The surface that this nanobody covered on its target, a nucleotide-binding protein from Nitrososphaerota, was made of a short helix, several strands and the loops around them. It mixed aromatic and aliphatic side chains with positively charged arginines. Nothing was assayed: every structure and every effect on binding came from a model.

Target sequence: MATREDFSRAAESGKVLAARCPKCSALHLAMTRFCPACGSRGLVAEEVEGRGTVATYTIITVAPEGFEGHTPYAWVVMAIDGTPLRVSGFMAGVASPADLPVGTRVRVAGHDERGVLIERS

Starting nanobody: QVQLVESGGGLVQAGGSLRLSCAASRSIFLFDNMGWYRQAPGKQRELVADIEIFEEAGYADSVKGRFTIARDNAKNTAYLQMNSLKPEDTAVYYCNADSFFFGGEDLWGQGTQVTVSS

The two are predicted to dock like this:
């Protein structure tokens, strides 16, 4: 079973922890407990490269408590190359849509108290 | 501080339906996994269904085809549609949310009672 700590460690190495179904070989997010494709349990942790493209984002200019020193930033959904998976995270220094066109190449750069950190490739 | 609040439980006759809701108290945080567990008297808590932030869902064998989990990310809310209810579904149902992508914590709701009479 993948743990939050295992996920964070993978992200610090530029990877995304995922979960592979041992029965049907489908790949899912690390926190998946039942395989959505076939219903099997006992999914096996597997790291994938944390590289991909921006699928969508939201720009944050008024941050929640504890994140005030990071604005402006984007909450980004990244499509992971070579997989059907996506990951969400935060990218610093995004103040307008022109800073982050959809399709921009990005990578996982770490994990902190906000969650996954994403940077341009 | 984020809290989970369950609603929608109650008493229903066998064959009936209920829809449970679980809302996070702050809409700007998303959880990458939300799930429903249940615990009947004298039994261990069991996972019933879960759904991840991109809406892939999984179910326990005992509820497949009868229960449907869904989420509304804009409202930071999960739903459990329970159809064709059986007396064996009687339990306290707990919402759980997990955060791997985000720096939040594992959260549990206080639970909502579902009672299915024969």

Residues were numbered sequentially along each chain, without an antibody numbering scheme. Each variant was made from the best binder so far, called the parent sequence, and compared with it.

With Leu30→Ile and Ser99→Leu in place, the binder was predicted to bind worse. Its Leu30 in CDR1 had rested on target Trp75, and Ser99 in CDR3 had a backbone hydrogen bond with target Arg4. Branching or bulk may have disturbed these loops, but the variant could not be placed reliably on the target.

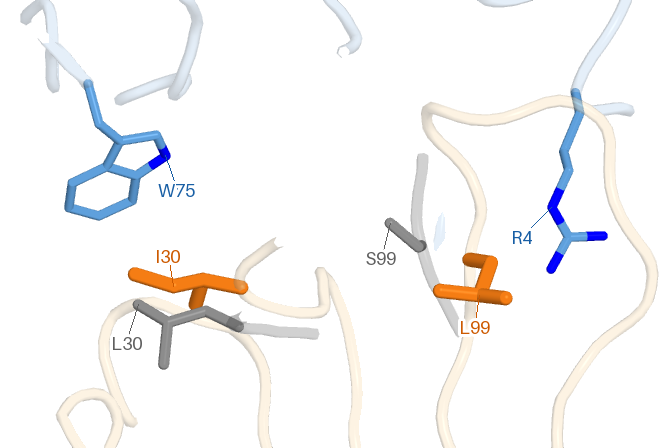
Leu30→Ile and Ser99→Leu near target Trp75 and Arg4, with old side chains in gray, new ones in orange and target residues in blue. These views use one predicted model apiece and draw its polar contacts as dashes; only those that persist from model to model count as bonds in the text.

Per the model, Phe54→Tyr with Phe102→Tyr greatly impaired recognition, leaving no dependable pose. The binder's Phe54 in CDR2 had lain against target Leu29, Val77, Arg86 and Val87, and its Phe102 against Trp75, Ser88 and Phe90. Burying a hydroxyl without a partner is costly, which may have mattered at either site.

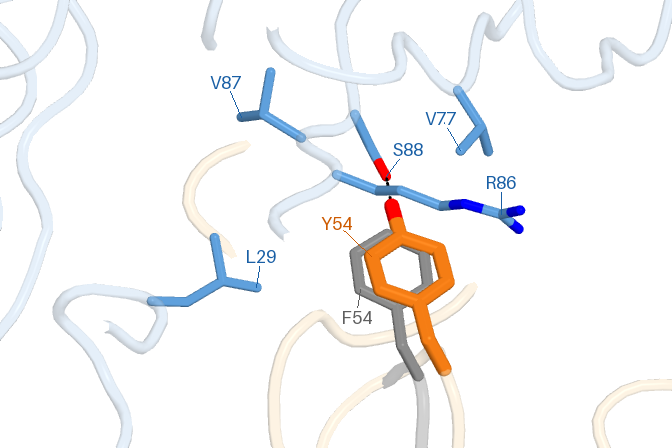
Phe54→Tyr beside target Leu29, Val77, Arg86 and Val87.

Binding was computed for Asn33→Leu, Phe54→Glu, Tyr59→Trp and Ser99→Asp, which together hurt it badly. No clear pose emerged. The binder's Asn33 had contacted target Met31, while Tyr59 only grazed target Phe34. Putting a charge on the largely hydrophobic patch under binder position 54 was a plausible cause, though not an isolated one.

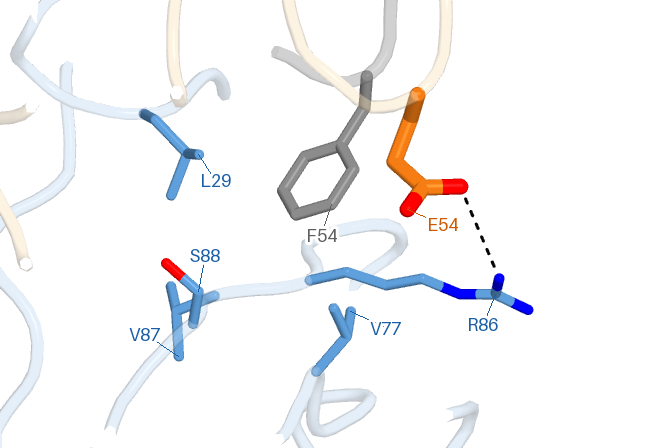
Phe54→Glu beside target Leu29, Val77, Arg86 and Val87.

The binder was changed by Tyr59→Asn, Phe101→Met and Asp106→Glu, and predicted binding improved. Its Met101 retained the packing on target Phe7, Val87 and Ser88 and the backbone hydrogen bond with Val116, giving up Leu29 and Met31 but now packing on Val116 too. A flexible chain may have fitted this hydrophobic site better than a ring, although binder Asn59 and Glu106, both at the fringe, could have contributed. This became the parent sequence.

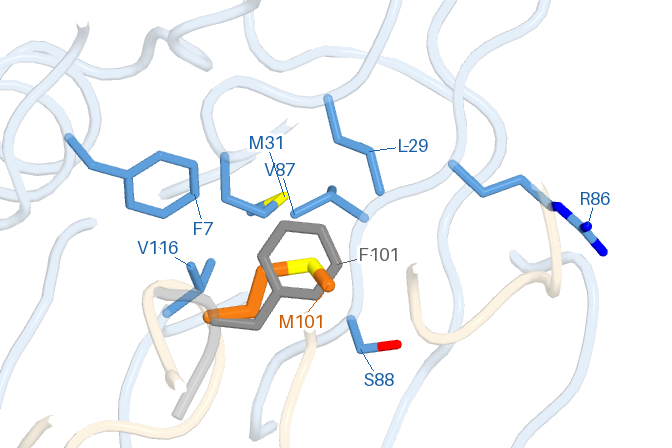
Phe101→Met among target Phe7, Val87, Ser88 and Val116.

When Phe29→Pro, Asp50→Ser and Phe102→Ser were introduced, expected binding stayed about the same, and the parent sequence was retained. Binder position 29 lost a faint contact with target Phe67, position 50 lost its hydrogen bond to the backbone of target Arg33, and position 102 left target Trp75 and Ser88. Binder Met101 gained target Leu29. The lost contacts were apparently dispensable or compensated.

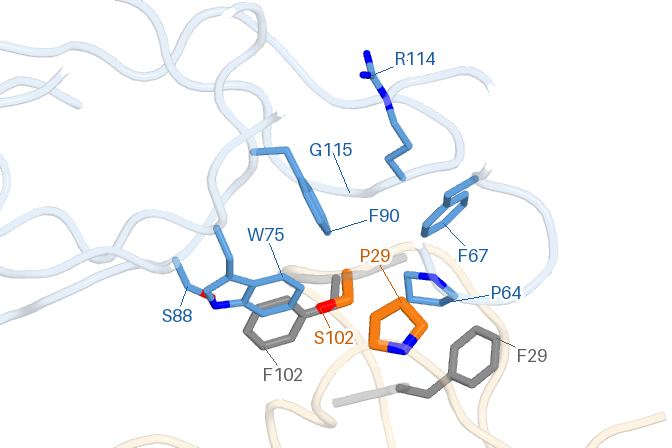
Phe102→Ser and Phe29→Pro near target Phe67, Trp75 and Ser88.

Predicted binding strength for the variant with Leu30→Gly, Ala57→Tyr, Phe100→Leu and Glu106→Asp was far lower than for the parent sequence, and its placement was uncertain. The binder's Phe100 had covered target Thr3, Arg4, Phe7, Ala30 and Met31. Leucine perhaps filled that space poorly, while glycine at binder position 30 removed the side chain facing target Trp75.

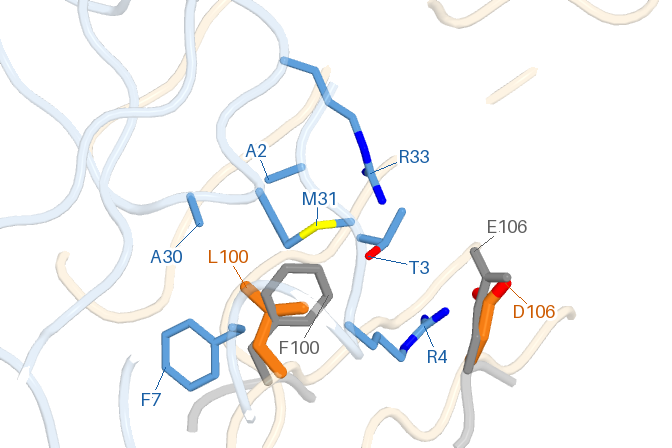
Phe100→Leu and Glu106→Asp near target Arg4, Phe7, Met31 and Arg33.

Carrying Leu30→Gly and Asp32→Ala, the binder was expected to bind far worse. These mutations stripped back the CDR1 side chains that had met target Trp75 and Met31. Lost packing or a looser loop could explain it, but there was no trustworthy pose to examine.

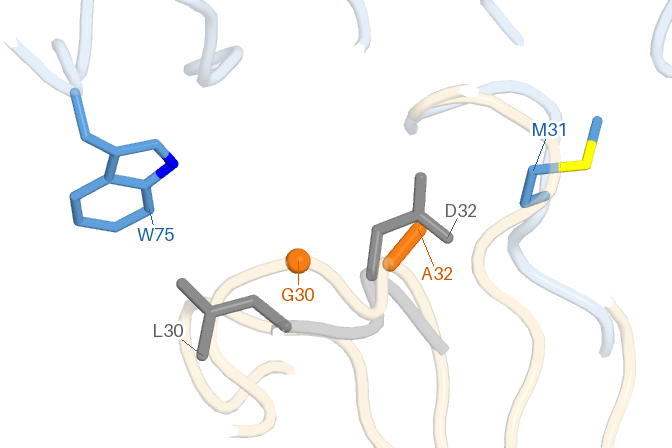
Asp32→Ala and Leu30→Gly near target Met31 and Trp75.

According to the model, Asn33→Thr with Asn59→Gln left recognition roughly intact, and neither was kept. The binder's Thr33 still lay against target Met31, and Gln59 still brushed target Phe34. Both exchanges preserved polar character, which probably explained the tolerance.

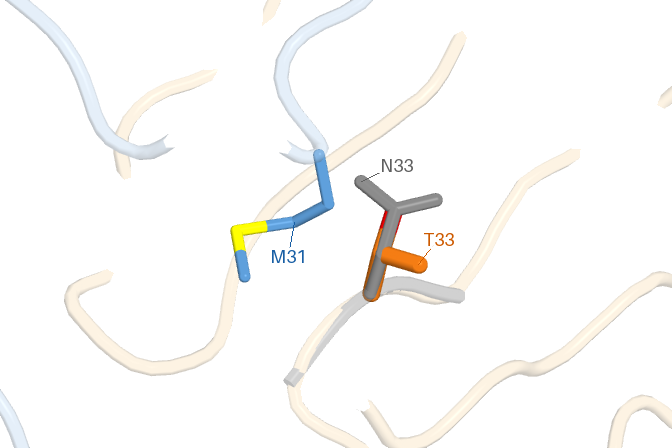
Asn33→Thr next to target Met31.

Gly58→Gln and Asp98→His, evaluated together, severely hurt computed binding and gave no convincing pose. The binder's Asp98 had formed a salt bridge with target Arg4, which histidine could not reproduce. Glutamine also added bulk where binder Gly58 had skimmed target Phe34, so either might have been responsible.

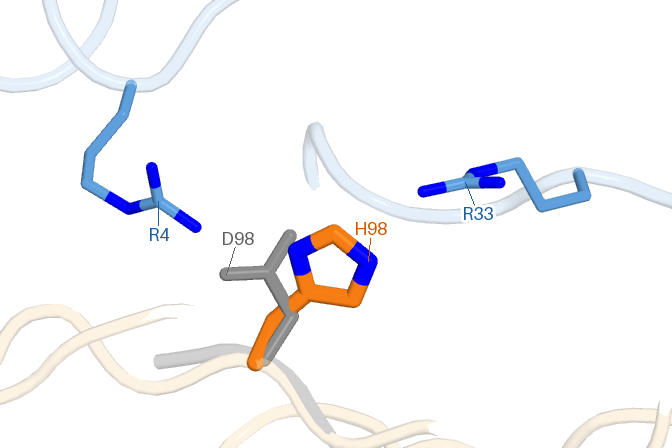
Asp98→His near target Arg4 and Arg33, with the variant laid onto the earlier design's pose.

Changing the binder by Ser99→Val and Glu105→Gly impaired predicted binding. Both residues had only brushed target Arg4, yet contacts changed around them. Binder Asp98 lost its salt bridge with target Arg4, Phe100 lost target Ala30, and Phe102 lost target Ser88. New bonds from binder Gly103 and Glu106 to target Arg4 and Arg33, respectively, seemingly did not compensate.

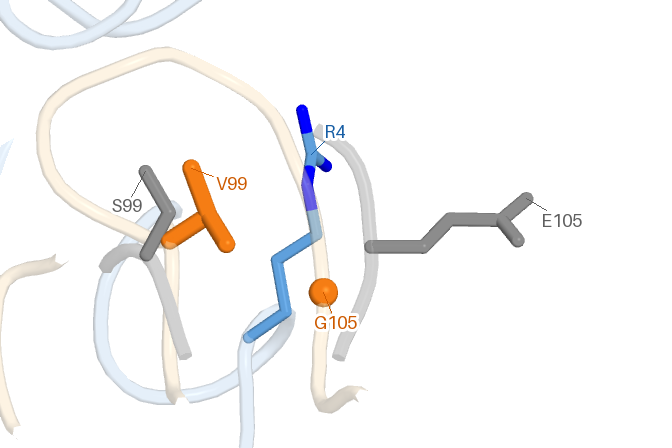
Ser99→Val and Glu105→Gly beside target Arg4.

Once Asn59→Asp and Asp98→Arg were introduced, modelled binding weakened. The binder's Arg98 hydrogen-bonded to the backbone of target Met31, but gave up the salt bridge with Arg4 and brought positive charge close to Arg33. Repulsion may explain why the pose shifted, separating binder Ile28 from target Pro64 and binder Phe54 from target Leu29.

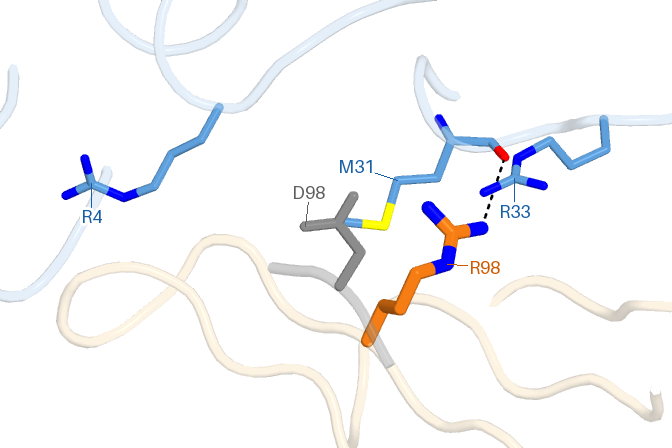
Asp98→Arg near target Arg4, Met31 and Arg33.

The variant with Phe100→Trp and Gly103→Pro had higher predicted binding strength and became the parent sequence. The binder's larger Trp100 kept the phenylalanine's contacts, including the backbone hydrogen bond with target His111, and also reached Ala2. Where glycine had hardly met the target, binder Pro103 packed on Phe67, Trp75 and Arg114. Both added nonpolar surface, a likely source of the gain.

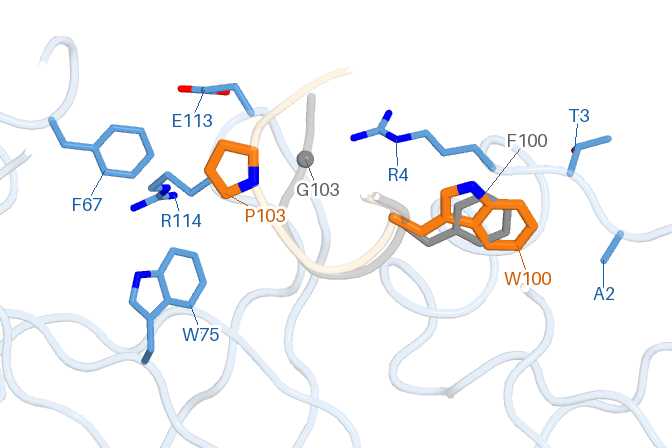
Phe100→Trp and Gly103→Pro near target Ala2, Arg4, Phe67, Trp75 and Arg114.

With Asn59→Met, Asp98→Glu and Trp100→Phe in place, the binder was predicted to bind far worse and had no well-defined pose. Binder positions 59 and 98 had been making little or no contact, pointing to the smaller ring at 100. Yet phenylalanine had served there earlier, so the contacts did not fully explain the drop.

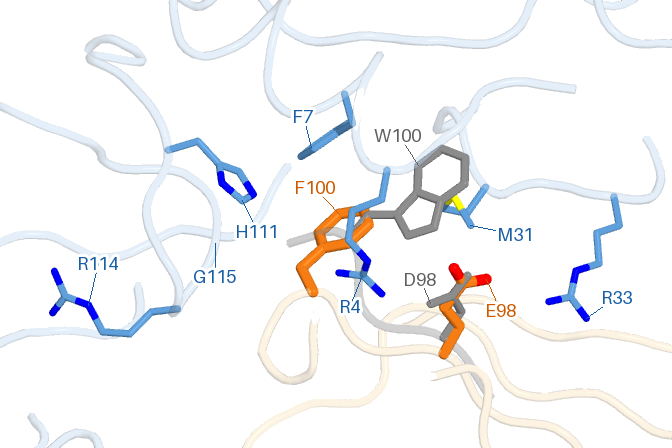
Trp100→Phe and Asp98→Glu near target Arg4, Phe7, Met31 and Arg33.

In the model, Ile28→Arg, Phe54→Pro and Met101→Phe sharply impaired recognition. The binder's Ile28 had packed on target Pro64, and its Phe54 and Met101 on hydrophobic sites that shared target Leu29 and Val87. Since phenylalanine had been workable at 101, the other two mutations were likelier causes, though no reliable pose was available to check.

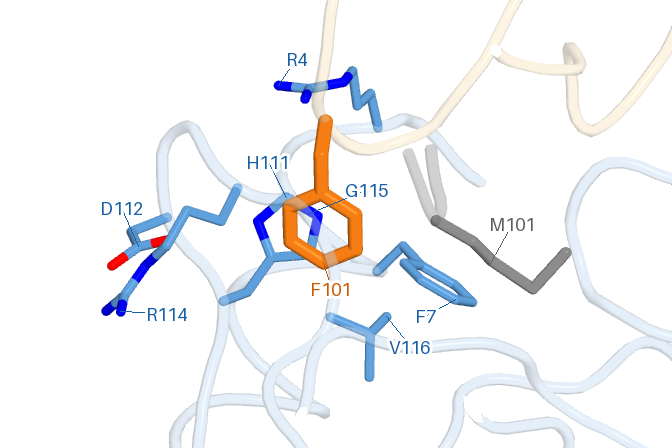
Met101→Phe near target Phe7, His111 and Val116, with the variant laid onto the earlier design's pose.

Binding was computed for Glu52→Asp, Asn59→Tyr, Asp98→Glu and Pro103→Gly, which together neither helped nor hurt, so the parent sequence stood. Binder Gly103 surrendered the proline's packing on target Phe67, Trp75 and Arg114, while binder Glu98 gained a salt bridge with target Arg33. These effects may have cancelled. Glutamate at 98 was evidently tolerable in this setting.

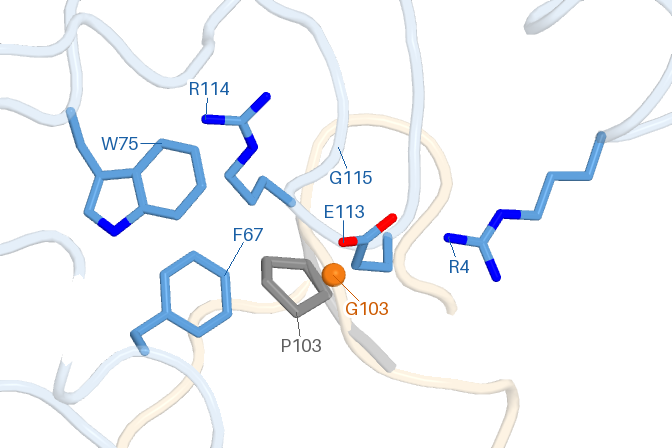
Pro103→Gly near target Phe67, Trp75 and Arg114.

The binder received Phe29→Gln and Asn33→Tyr, and a large loss of predicted binding followed, with no credible pose. Its Phe29 had been packing on target Pro64, Phe67 and Trp75, while Asn33 touched target Met31 and hydrogen-bonded to Arg33. Because proline had been tolerated at binder position 29, crowding by tyrosine at 33 seemed the stronger explanation.

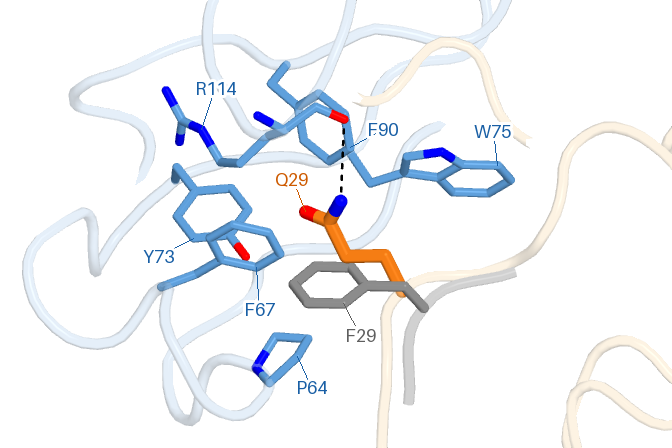
Phe29→Gln near target Pro64, Phe67 and Trp75.

When Asp32→Leu and Asn96→Tyr were introduced, expected binding weakened greatly and the placement became unreliable. The binder's Asp32 had rested against target Met31, and Asn96 lay just within reach of target Arg33. Larger, more hydrophobic side chains may have fitted poorly beside that charged group.

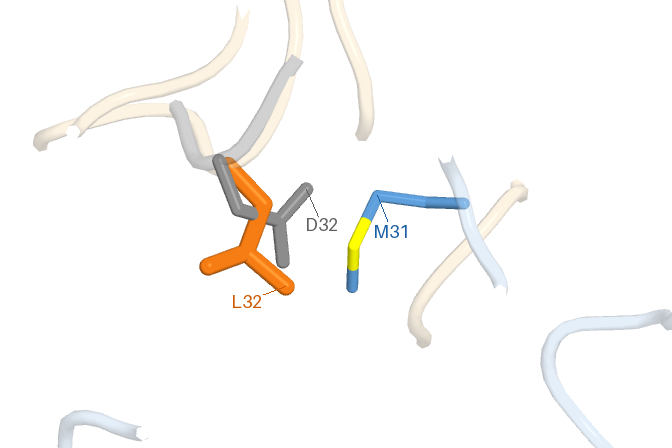
Asp32→Leu near target Met31, with the variant laid onto the earlier design's pose.

Binding strength for the Gly104→Pro and Glu105→Arg variant was predicted to exceed that of the parent sequence, which it replaced. Binder Pro104 packed on target Arg4 and Glu113, where glycine had made only a glancing contact. Binder Arg105 gained a backbone hydrogen bond with target Arg4, and Asp98 a salt bridge with target Arg33. Consecutive prolines may have stiffened CDR3 in a useful shape.

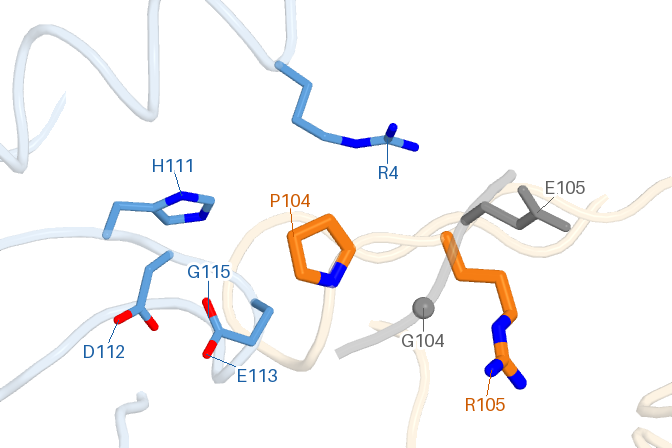
Gly104→Pro and Glu105→Arg near target Arg4 and Glu113.

With Phe29→Tyr, Asn33→Ser, Asp50→Ser and Glu55→Gly, the binder was expected to bind better, and all were kept. Its Ser33 preserved the hydrogen bond to target Arg33, Ser50 still packed there, and Gly55 made no lasting contact. Binder Tyr29 left target Pro64, Phe67 and Trp75 to graze Glu65, and Asp98 lost its salt bridge with target Arg33. The contacts did not explain the gain.

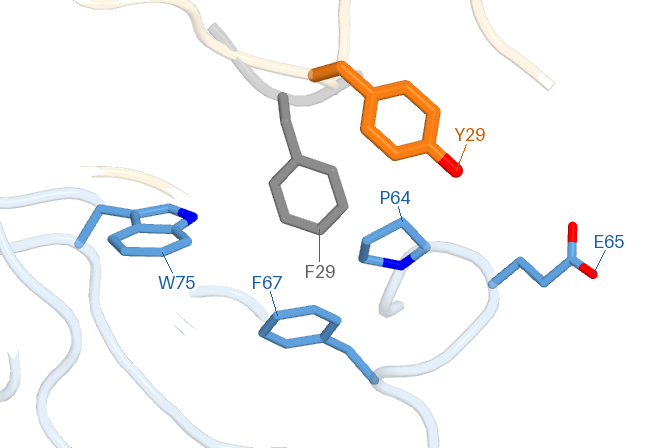
Phe29→Tyr near target Pro64, Glu65, Phe67 and Trp75.

This was the best design overall, with a confidently modelled interface and far better predicted binding than the starting nanobody.

Final sequence: QVQLVESGGGLVQAGGSLRLSCAASRSIYLFDSMGWYRQAPGKQRELVASIEIFGEAGNADSVKGRFTIARDNAKNTAYLQMNSLKPEDTAVYYCNADSWMFPPRELWGQGTQVTVSS

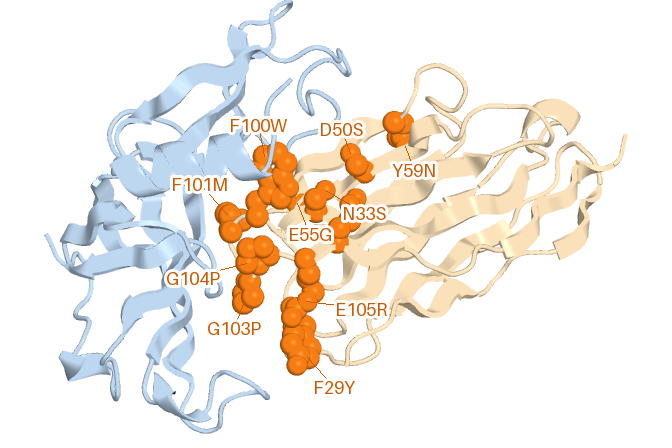
The final complex, with the target in pale blue, the binder in pale orange and side chains that differ from the start as orange spheres.

Every variant combined mutations, so preferences at single positions remained inferences. The predictions favored an interface carried by the binder's CDR3: a large aromatic at 100 against target Arg4, Phe7 and Met31, a flexible hydrophobic chain at 101 against target Phe7, Val87 and Val116, and prolines at 103 and 104, facing target Trp75 and Arg4 respectively. In CDR2 they favored phenylalanine at 54, over target Val77, Arg86 and Val87. Target Arg4 and Arg33 were best met by an acid at binder position 98 and small polar residues at 33, 50, 96 and 99.

The predictions argued against positive charge at binder position 98, bulk at 33 or 99, and replacing binder Leu30, Asp32 or Phe54. Binder positions 29, 59 and 102 appeared more forgiving.